Design review of a minibinder against FMN reductase

The target is a bacterial FMN reductase.

Target sequence: MKILAFAGSNSKTSINKQLLNYTLNQIENAEIDLVDINDFEMPIYSIDRQLENGFPQEAHDFHQKIQAADGLVISLAEHNGNFSVALKNILDWVSRIDMPYLKDKKLLLLSTSPGAYGGGNVMEVATKYFGMFASGEVVASATFPSFNDNFQNNEIVNEELKNKVLTQVNTFQKALAAVEV

Starting binder sequence: DLDLGDGDSAADDEGLSDDQKAVLATYREMVQEYQAALDAGIEPSPEEKKSARAIKARLKEAKAKFKREN

Predicted complex (target, then binder):
């Protein structure tokens, strides 16, 4: 059982990366390939760049990591109600290699922000995009509001949010276990 | 050789949801970008020909899938 995991931000101190790390520690009996999207920098996508230069090696590498995984855990940053530019650019290049690049993949989506919405806008965008356009299966998701109040010293200090996250981790693990028959 | 003309039409999308139409429109836009390059005399690389064929095949598959769902 192999899981590809990343935060949807290129910030080294991202709160989404902190939530991701906590969440990954709750997953058992899986090989976790935790990547930093800073290792997958590529030119901003355009058809002209694609036609002139072909696909960046980083896009092929990211696509291969997706293909090797049974599931993905993504902690989404919300930039202006949407994906970060860094993540969106990777997804655009990968979609030109393989439009349904999440086919047969189970996804756990997380999002968080300092505000009460907890990245709810990017969660809505990502759930539609990964499911409808990239052919993935979002089997579990959790928004995590008010990060600074609810996450302290690498722990979730709000019991309702902790149970929310743990329930979604359990749902995701069950969905992955069902695939391995 | 690359052949992108297959009689596909957005008029065929009658009855599909707005989200399904948006997915098909995305595929069609990608195909049109390759067609525009061909029309401008740009020779696609072997990798690009493979990508264009895959996108066209995926458009056909998605169209059939969405028709079955509705």
């Amino acid at each position: 059982m192999k899981i590809l995991a990343f935060a949807g931000s290129n910030s080294k101190t991202s709160i989404n990366k902190q939530l991701l790390n906590y969440t990954l520690n709750q997953i058992e009996n899986a090989e976790i390939d935790l990547v930093d999207i800073n290792d997958f920098e590529m030119p901003i996508y355009s058809i002209d760049r694609q036609l002139e230069n072909g696909f960046p090696q980083e896009a092929h590498d990211f696509h291969q990591k997706i293909q090797a995984a049974d599931g993905l855990v993504i902690s989404l940053a919300e930039h202006n109600g949407n994906f970060s530019v860094a993540l969106k650019n990777i997804l655009d290049w990968v979609s030109r290699i393989d439009m349904p690049y999440l086919k047969d993949k189970k996804l756990l989506l997380l999002s968080t922000s300092p505000g009460a919405y907890g990245g709810g806008n990017v969660m809505e965008v990502a759930t539609k995009y990964f499911g409808m356009f990239a052919s993935g299966e979002v089997v579990a998701s959790a928004t995590f509001p008010s990060f600074n109040d609810n996450f302290q010293n690498n722990e979730i200090v709000n019991e309702e949010l902790k149970n929310k996250v743990l329930t979604q981790v359990n749902t995701f693990q069950k969905a992955l276990a069902a695939v391995e028959v | 050789d690359l052949d992108l003309g297959d009689g596909d039409s957005a008029a065929d999308d009658e009855g599909l949801s707005d989200d399904q139409k948006a997915v098909l429109a995305t595929y069609r836009e990608m195909v049109q970008e390759y067609q525009a390059a061909l029309d401008a005399g740009i020779e696609p690389s072997p990798e690009e020909k493979k990508s264009a064929r895959a996108i066209k095949a995926r458009l056909k598959e998605a169209k059939a899938k969405f028709k079955r769902e509705n």

Every structure here, and every judgment that a change strengthens, weakens or preserves binding, is computed rather than measured.

The first variant changes the binder from E to L at position 33, in helix 1, and from E to K at position 47, in helix 2. The starting sequence, which serves as the working design, has no reliable placement on the target, so neither glutamate has known contacts. Predicted binding deteriorates. The variant cannot be placed either, leaving the cause open.

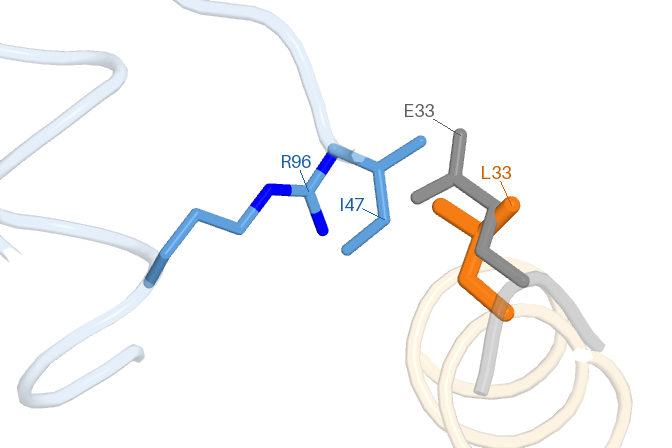
E to L at position 33, with the old side chain in gray, the new one in orange, and target I47 and R96 in blue. The close-ups each come from a single predicted structure, whose polar contacts are dashed; the description keeps to bonds found in a majority of the models.

Next come Q to D at position 20 and Y to H at position 27, both in helix 1 and without assigned partners. The computed verdict is unfavorable, and there is no dependable bound structure to explain it.

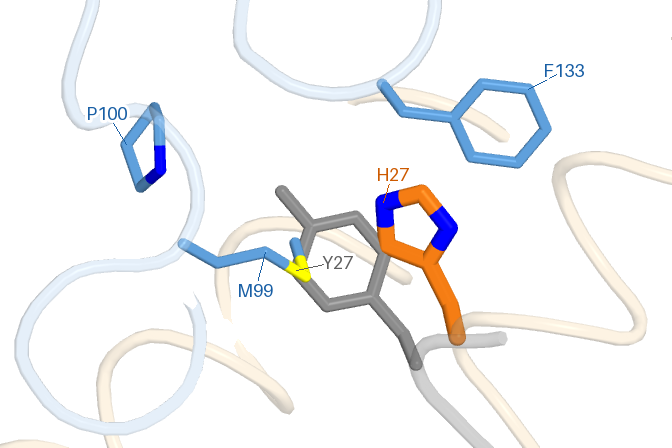
Y to H at position 27, with target M99, P100 and F133.

The third variant combines V to M at position 23 and Y to L at position 34, in helix 1, with E to I at position 48, in helix 2. The original contacts are again unknown. It is predicted to be a worse binder than the working design, and the loss cannot be traced to any one replacement.

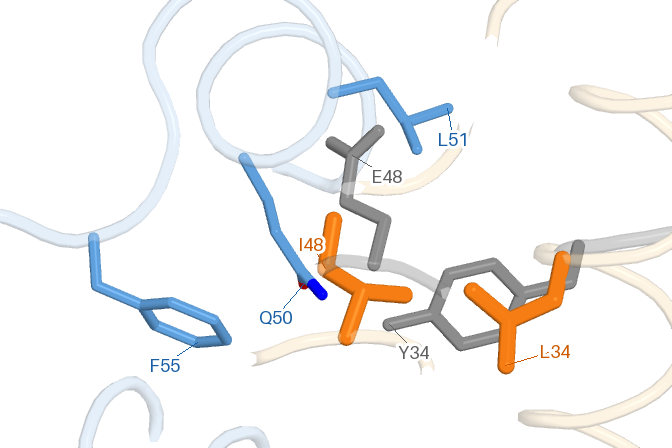
E to I at position 48 and Y to L at position 34, with target Q50, L51 and F55.

With E to A at position 47 alone, modelled binding holds steady, and the working design stays. The placement remains uncertain, but the result suggests that this glutamate contributes little at this stage.

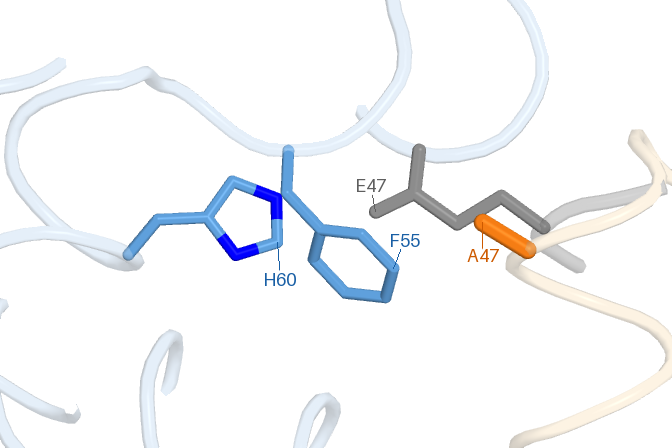
E to A at position 47, with target F55 and H60.

Another variant puts hydrophobic side chains on both helices: E to W at position 33, E to I at position 48 and S to I at position 51. The predicted effect is neutral, and none is kept. No contacts can be trusted before or after the change.

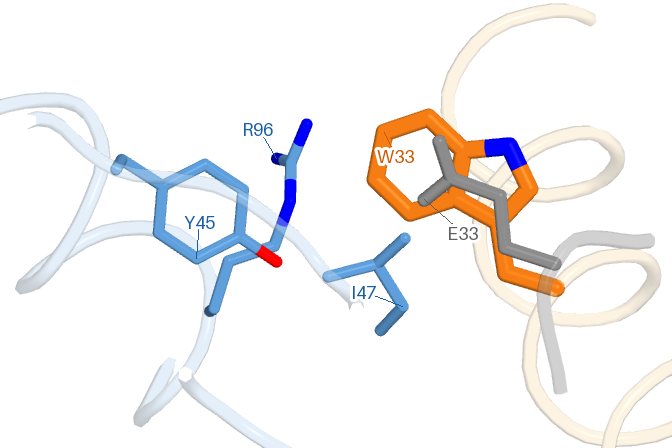
E to W at position 33, with target Y45, I47 and R96.

T to I at position 26 removes a hydroxyl from a helix 1 residue whose partners are unresolved. This variant is expected to bind less well than the working design. Added bulk or lost polarity could be responsible, but no reliable structure distinguishes them.

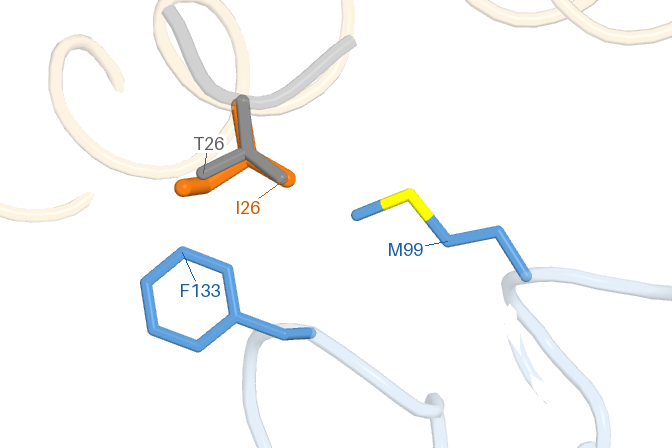
T to I at position 26, with target M99 and F133.

A to R at position 54 puts a long, positively charged side chain on helix 2, where the alanine has no assignable contact. Predicted binding improves, and this becomes the working design. The binder now takes a definite position, with its R54 hydrogen bonding to the backbone of target I97 and resting against target D98. Arginine's reach and hydrogen bond donors probably suit this backbone and its acidic neighbor.

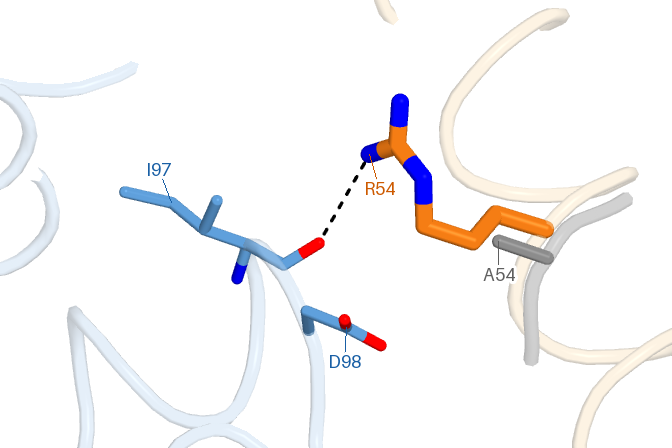
A to R at position 54, with target I97 and D98.

D to E at position 19 and E to D at position 33 alter the lengths of two helix 1 acids, which form salt bridges with target K128 and R96, respectively. The computed verdict is neutral, and the pair is set aside. Binder E19 trades its salt bridge for contact with target M132. Binder D33 keeps both the bridge and the glutamate's packing against target I47, suggesting that either acid can serve there.

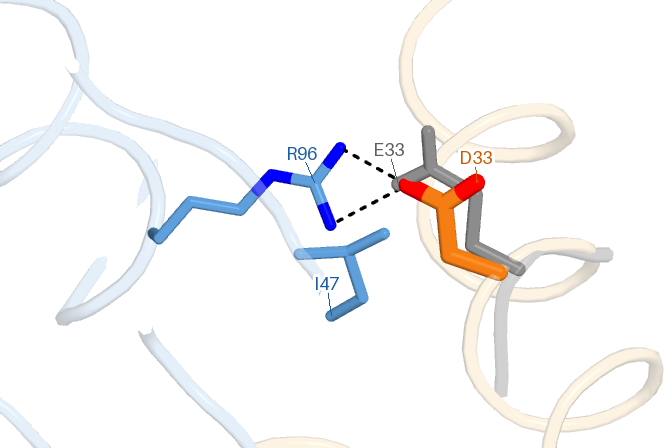
E to D at position 33, with target I47 and R96.

Also in helix 1 are M to Y at position 30 and A to Y at position 37. The methionine lies against target R96 and M99, while the alanine grazes target L51. The variant is predicted to bind about as well as the working design and is not adopted. Binder Y30 keeps those contacts and adds a hydrogen bond to target S95, while binder Y37 meets target I47 and L51 and hydrogen bonds to target D48. Extra contacts evidently need not improve the prediction.

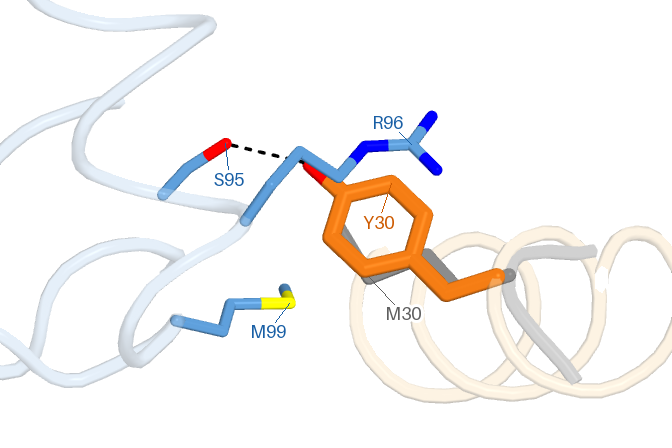
M to Y at position 30, with target S95, R96 and M99.

E to D at position 33 returns, now with E to D at position 48. Binder E33 engages target I47 and R96, and binder E48 leans on target L51. Predicted binding improves greatly, and both replacements are carried forward. The aspartates preserve those contacts, and binder D48 adds a hydrogen bond to target Q50, although binder Y34 leaves target L51. The shorter acid may be better placed for that new bond, but neither replacement is tested alone.

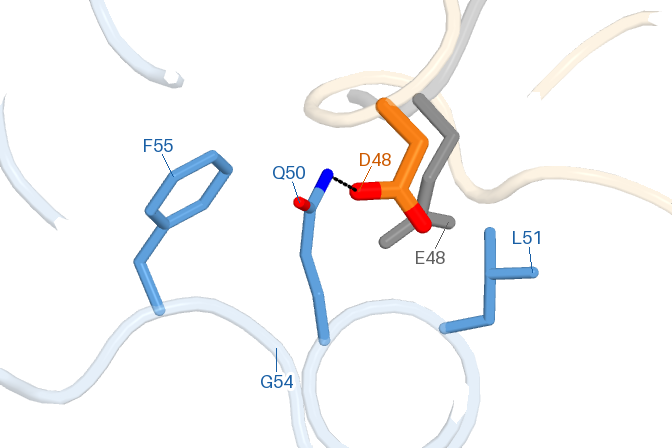
E to D at position 48, with target Q50, L51, G54 and F55.

The next variant makes Q to I at position 20, R to K at position 54 and I to Y at position 55. Binder Q20 and I55 only brush target M132 and R96, respectively, while binder R54 packs and forms a salt bridge with target D98. The computed verdict is strongly unfavorable, and the binder loses its definite placement. Lysine may not reproduce arginine's bonding geometry, or the tyrosine may crowd the interface, but the effects cannot be separated.

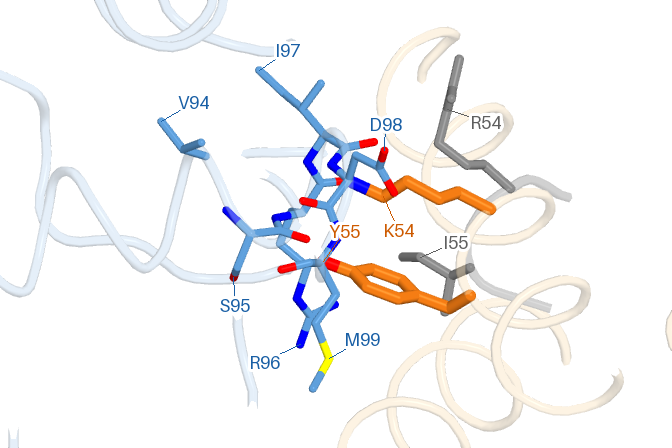
R to K at position 54 and I to Y at position 55, laid onto the earlier design's pose, with target residues V94 through M99.

V to F at position 23 and T to M at position 26 enlarge neighbors on helix 1. The valine sits against target M132 and F133, and the threonine against target M99 and F133. The variant is modelled as a far worse binder than the working design. Both new residues keep the same partners, but elsewhere binder M30 and R54 lose packing against target S95 and D98, while binder Y34 and S51 gain contacts. The extra bulk may shift how the helices sit.

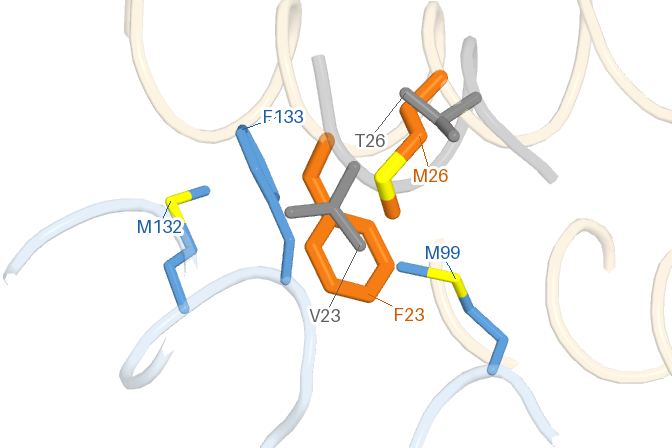
V to F at position 23 and T to M at position 26, with target M99, M132 and F133.

Y to L at position 27, P to L at position 44 and R to Y at position 58 span helix 1, the loop and helix 2. Binder Y27 touches target M99, and the proline has no lasting contact. Binder R58 forms a salt bridge with target D98 and touches P100, but lies near the like charge of target K103. Predicted binding improves greatly, and all three enter the working design. Binder L27 now meets target F133, and binder L44 skims target L51. Binder Y58 lies against target M99 and P100 and hydrogen bonds to S135 and the backbone of M132 and F133. A ring with a polar tip plausibly suits this site while removing charge repulsion, though its share of the gain is not isolated.

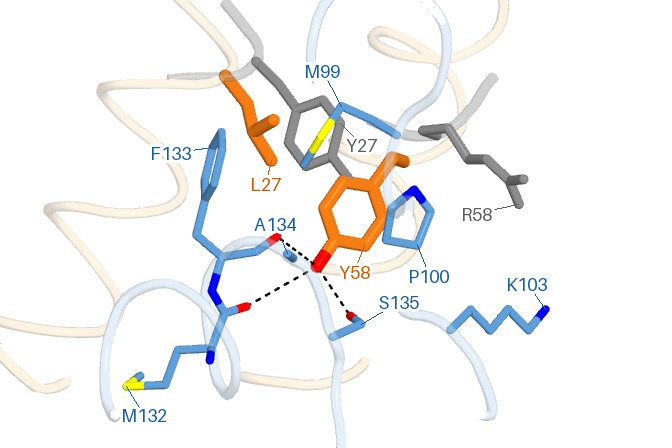
R to Y at position 58 and Y to L at position 27, with target M99, P100, K103 and M132 through S135.

M to I at position 30 and Y to I at position 34 follow. The methionine now covers target S95, R96 and F133, and the tyrosine contacts target I47 and hydrogen bonds to Q50. The predicted effect is strongly unfavorable. Binder I30 retains only target R96, binder I34 has no steady partner, and binder D33 loses both its packing and its salt bridge. The short, branched side chains probably lack the reach to keep this stretch engaged.

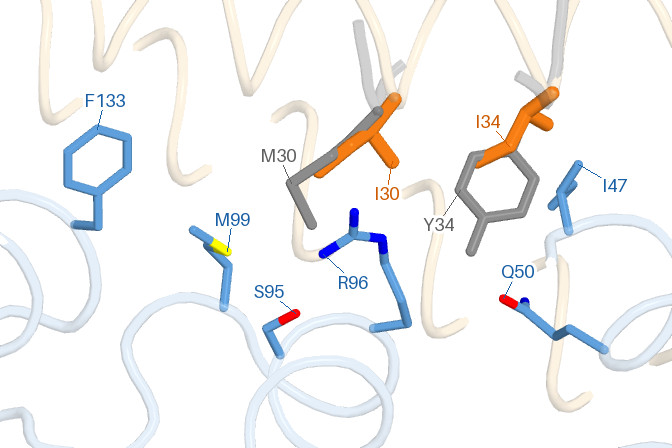
M to I at position 30 and Y to I at position 34, with target I47, Q50, S95, R96, M99 and F133.

Y to R at position 34 changes only the tyrosine facing target I47 and Q50. This variant is expected to bind far less well than the working design. The arginine bonds to the backbone of target R96 instead. Despite some gains elsewhere, binder D48 loses packing, and binder R54 and Y58 lose bonds to the backbone of target I97 and F133, respectively. The tyrosine therefore seems to help seat the wider interface.

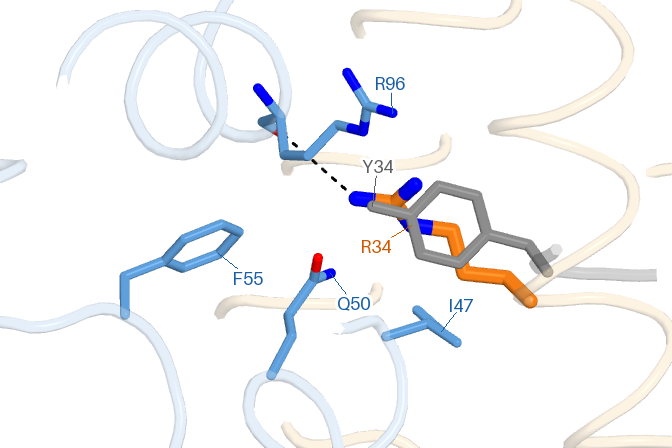
Y to R at position 34, with target I47, Q50, F55 and R96.

L to P at position 27 and Y to K at position 58 replace the leucine against target F133 and the tyrosine spanning the target's M99 and F133 regions. Modelled binding deteriorates sharply, and no trustworthy placement remains. Proline may distort helix 1, and lysine gives up the ring while restoring positive charge near target K103. Either could account for the loss.

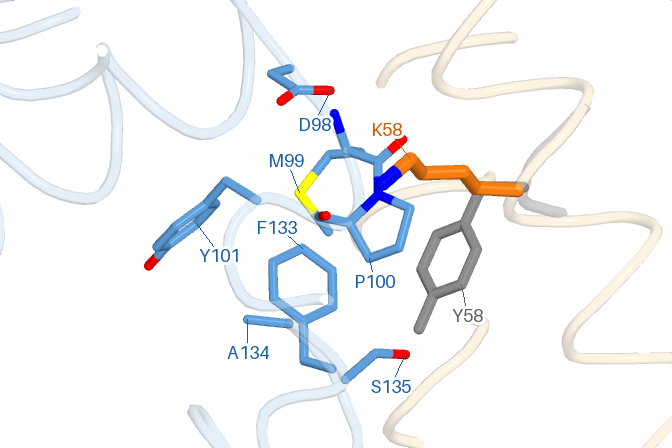
Y to K at position 58, laid onto the earlier design's pose, with target D98 through Y101 and F133 through S135.

T to L at position 26 comes with Y to D at position 34. The threonine touches target F133, and the tyrosine target I47 and Q50. The computed verdict is unfavorable. Binder L26 keeps the threonine's partner, while binder D34 forms a salt bridge with target R96 and binder D33 loses its own. Amid other rearrangements, the variant appears to give up the tyrosine's contacts merely to move that bridge.

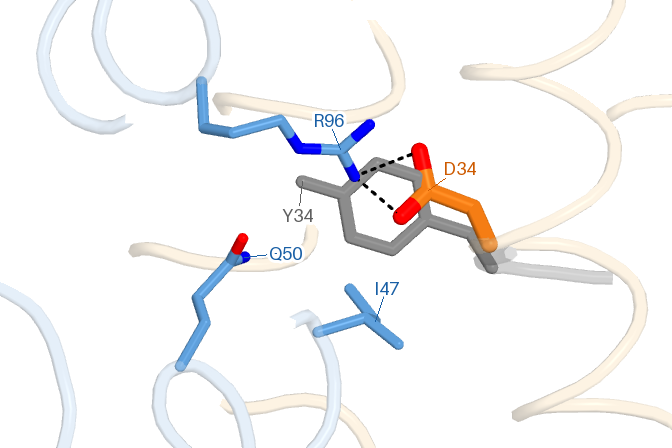
Y to D at position 34, with target I47, Q50 and R96.

M to W at position 30 enlarges the residue lying across target S95, R96 and F133. The variant is predicted to be a worse binder than the working design. Tryptophan keeps target S95 and R96 but exchanges F133 for M99, and binder R54 gains a salt bridge with target D98. Flexible methionine may fit this surface better than so large a ring, although the smaller tyrosine is tolerated in an earlier paired variant.

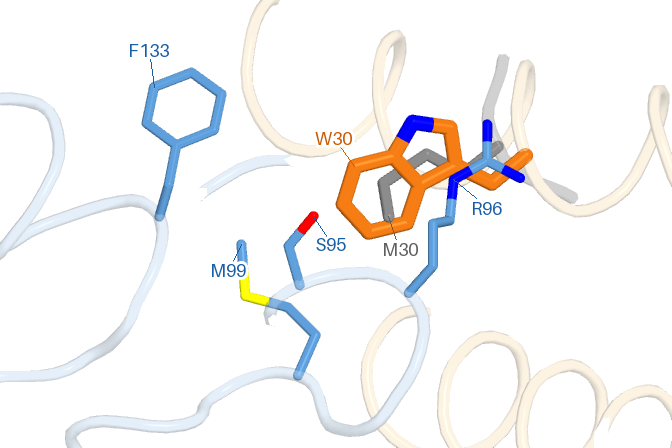
M to W at position 30, with target S95, R96, M99 and F133.

The best design overall carries Y to L at position 27, E to D at positions 33 and 48, P to L at position 44, A to R at position 54 and R to Y at position 58. It is predicted to bind far better than the start, with a confidently modelled interface.

Final binder sequence: DLDLGDGDSAADDEGLSDDQKAVLATLREMVQDYQAALDAGIELSPEDKKSARRIKAYLKEAKAKFKREN

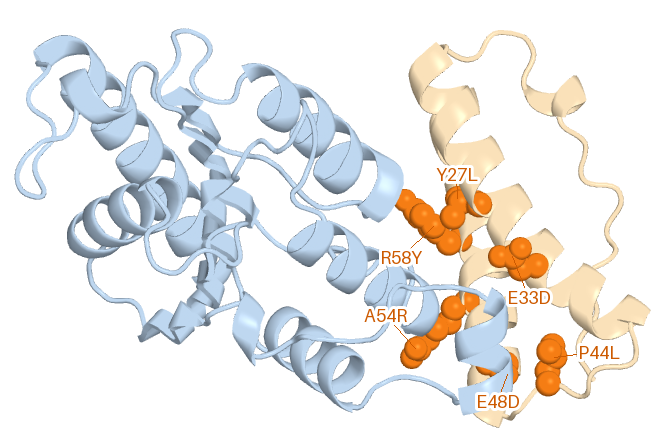
The whole final complex, with the target in pale blue, the binder in pale orange and side chains that differ from the start as orange spheres.

On binder helix 1, the predictions favor modestly sized side chains around target M132 and F133: valine at 23, threonine at 26 and leucine at 27, followed by flexible methionine at 30. Acids at 19 and 33 pair with target K128 and R96. Position 34 favors tyrosine, which offers both a ring for target I47 and a hydrogen bond for Q50.

On helix 2, they favor a short acid at 48 beside target Q50, arginine at 54 against target I97 and D98, and tyrosine at 58 between target P100 and S135. Binder E47, S51 and I55 add supporting contacts. Single replacements back the choices at 26, 30, 34 and 54, while the other preferences rest on combined replacements or modelled contacts.

The predictions argue against enlarging position 26, placing tryptophan at 30 or giving up the tyrosine at 34. With less certainty, they also warn against added bulk at 23 or 55, proline within helix 1, lysine at 54 and positive charge at 58.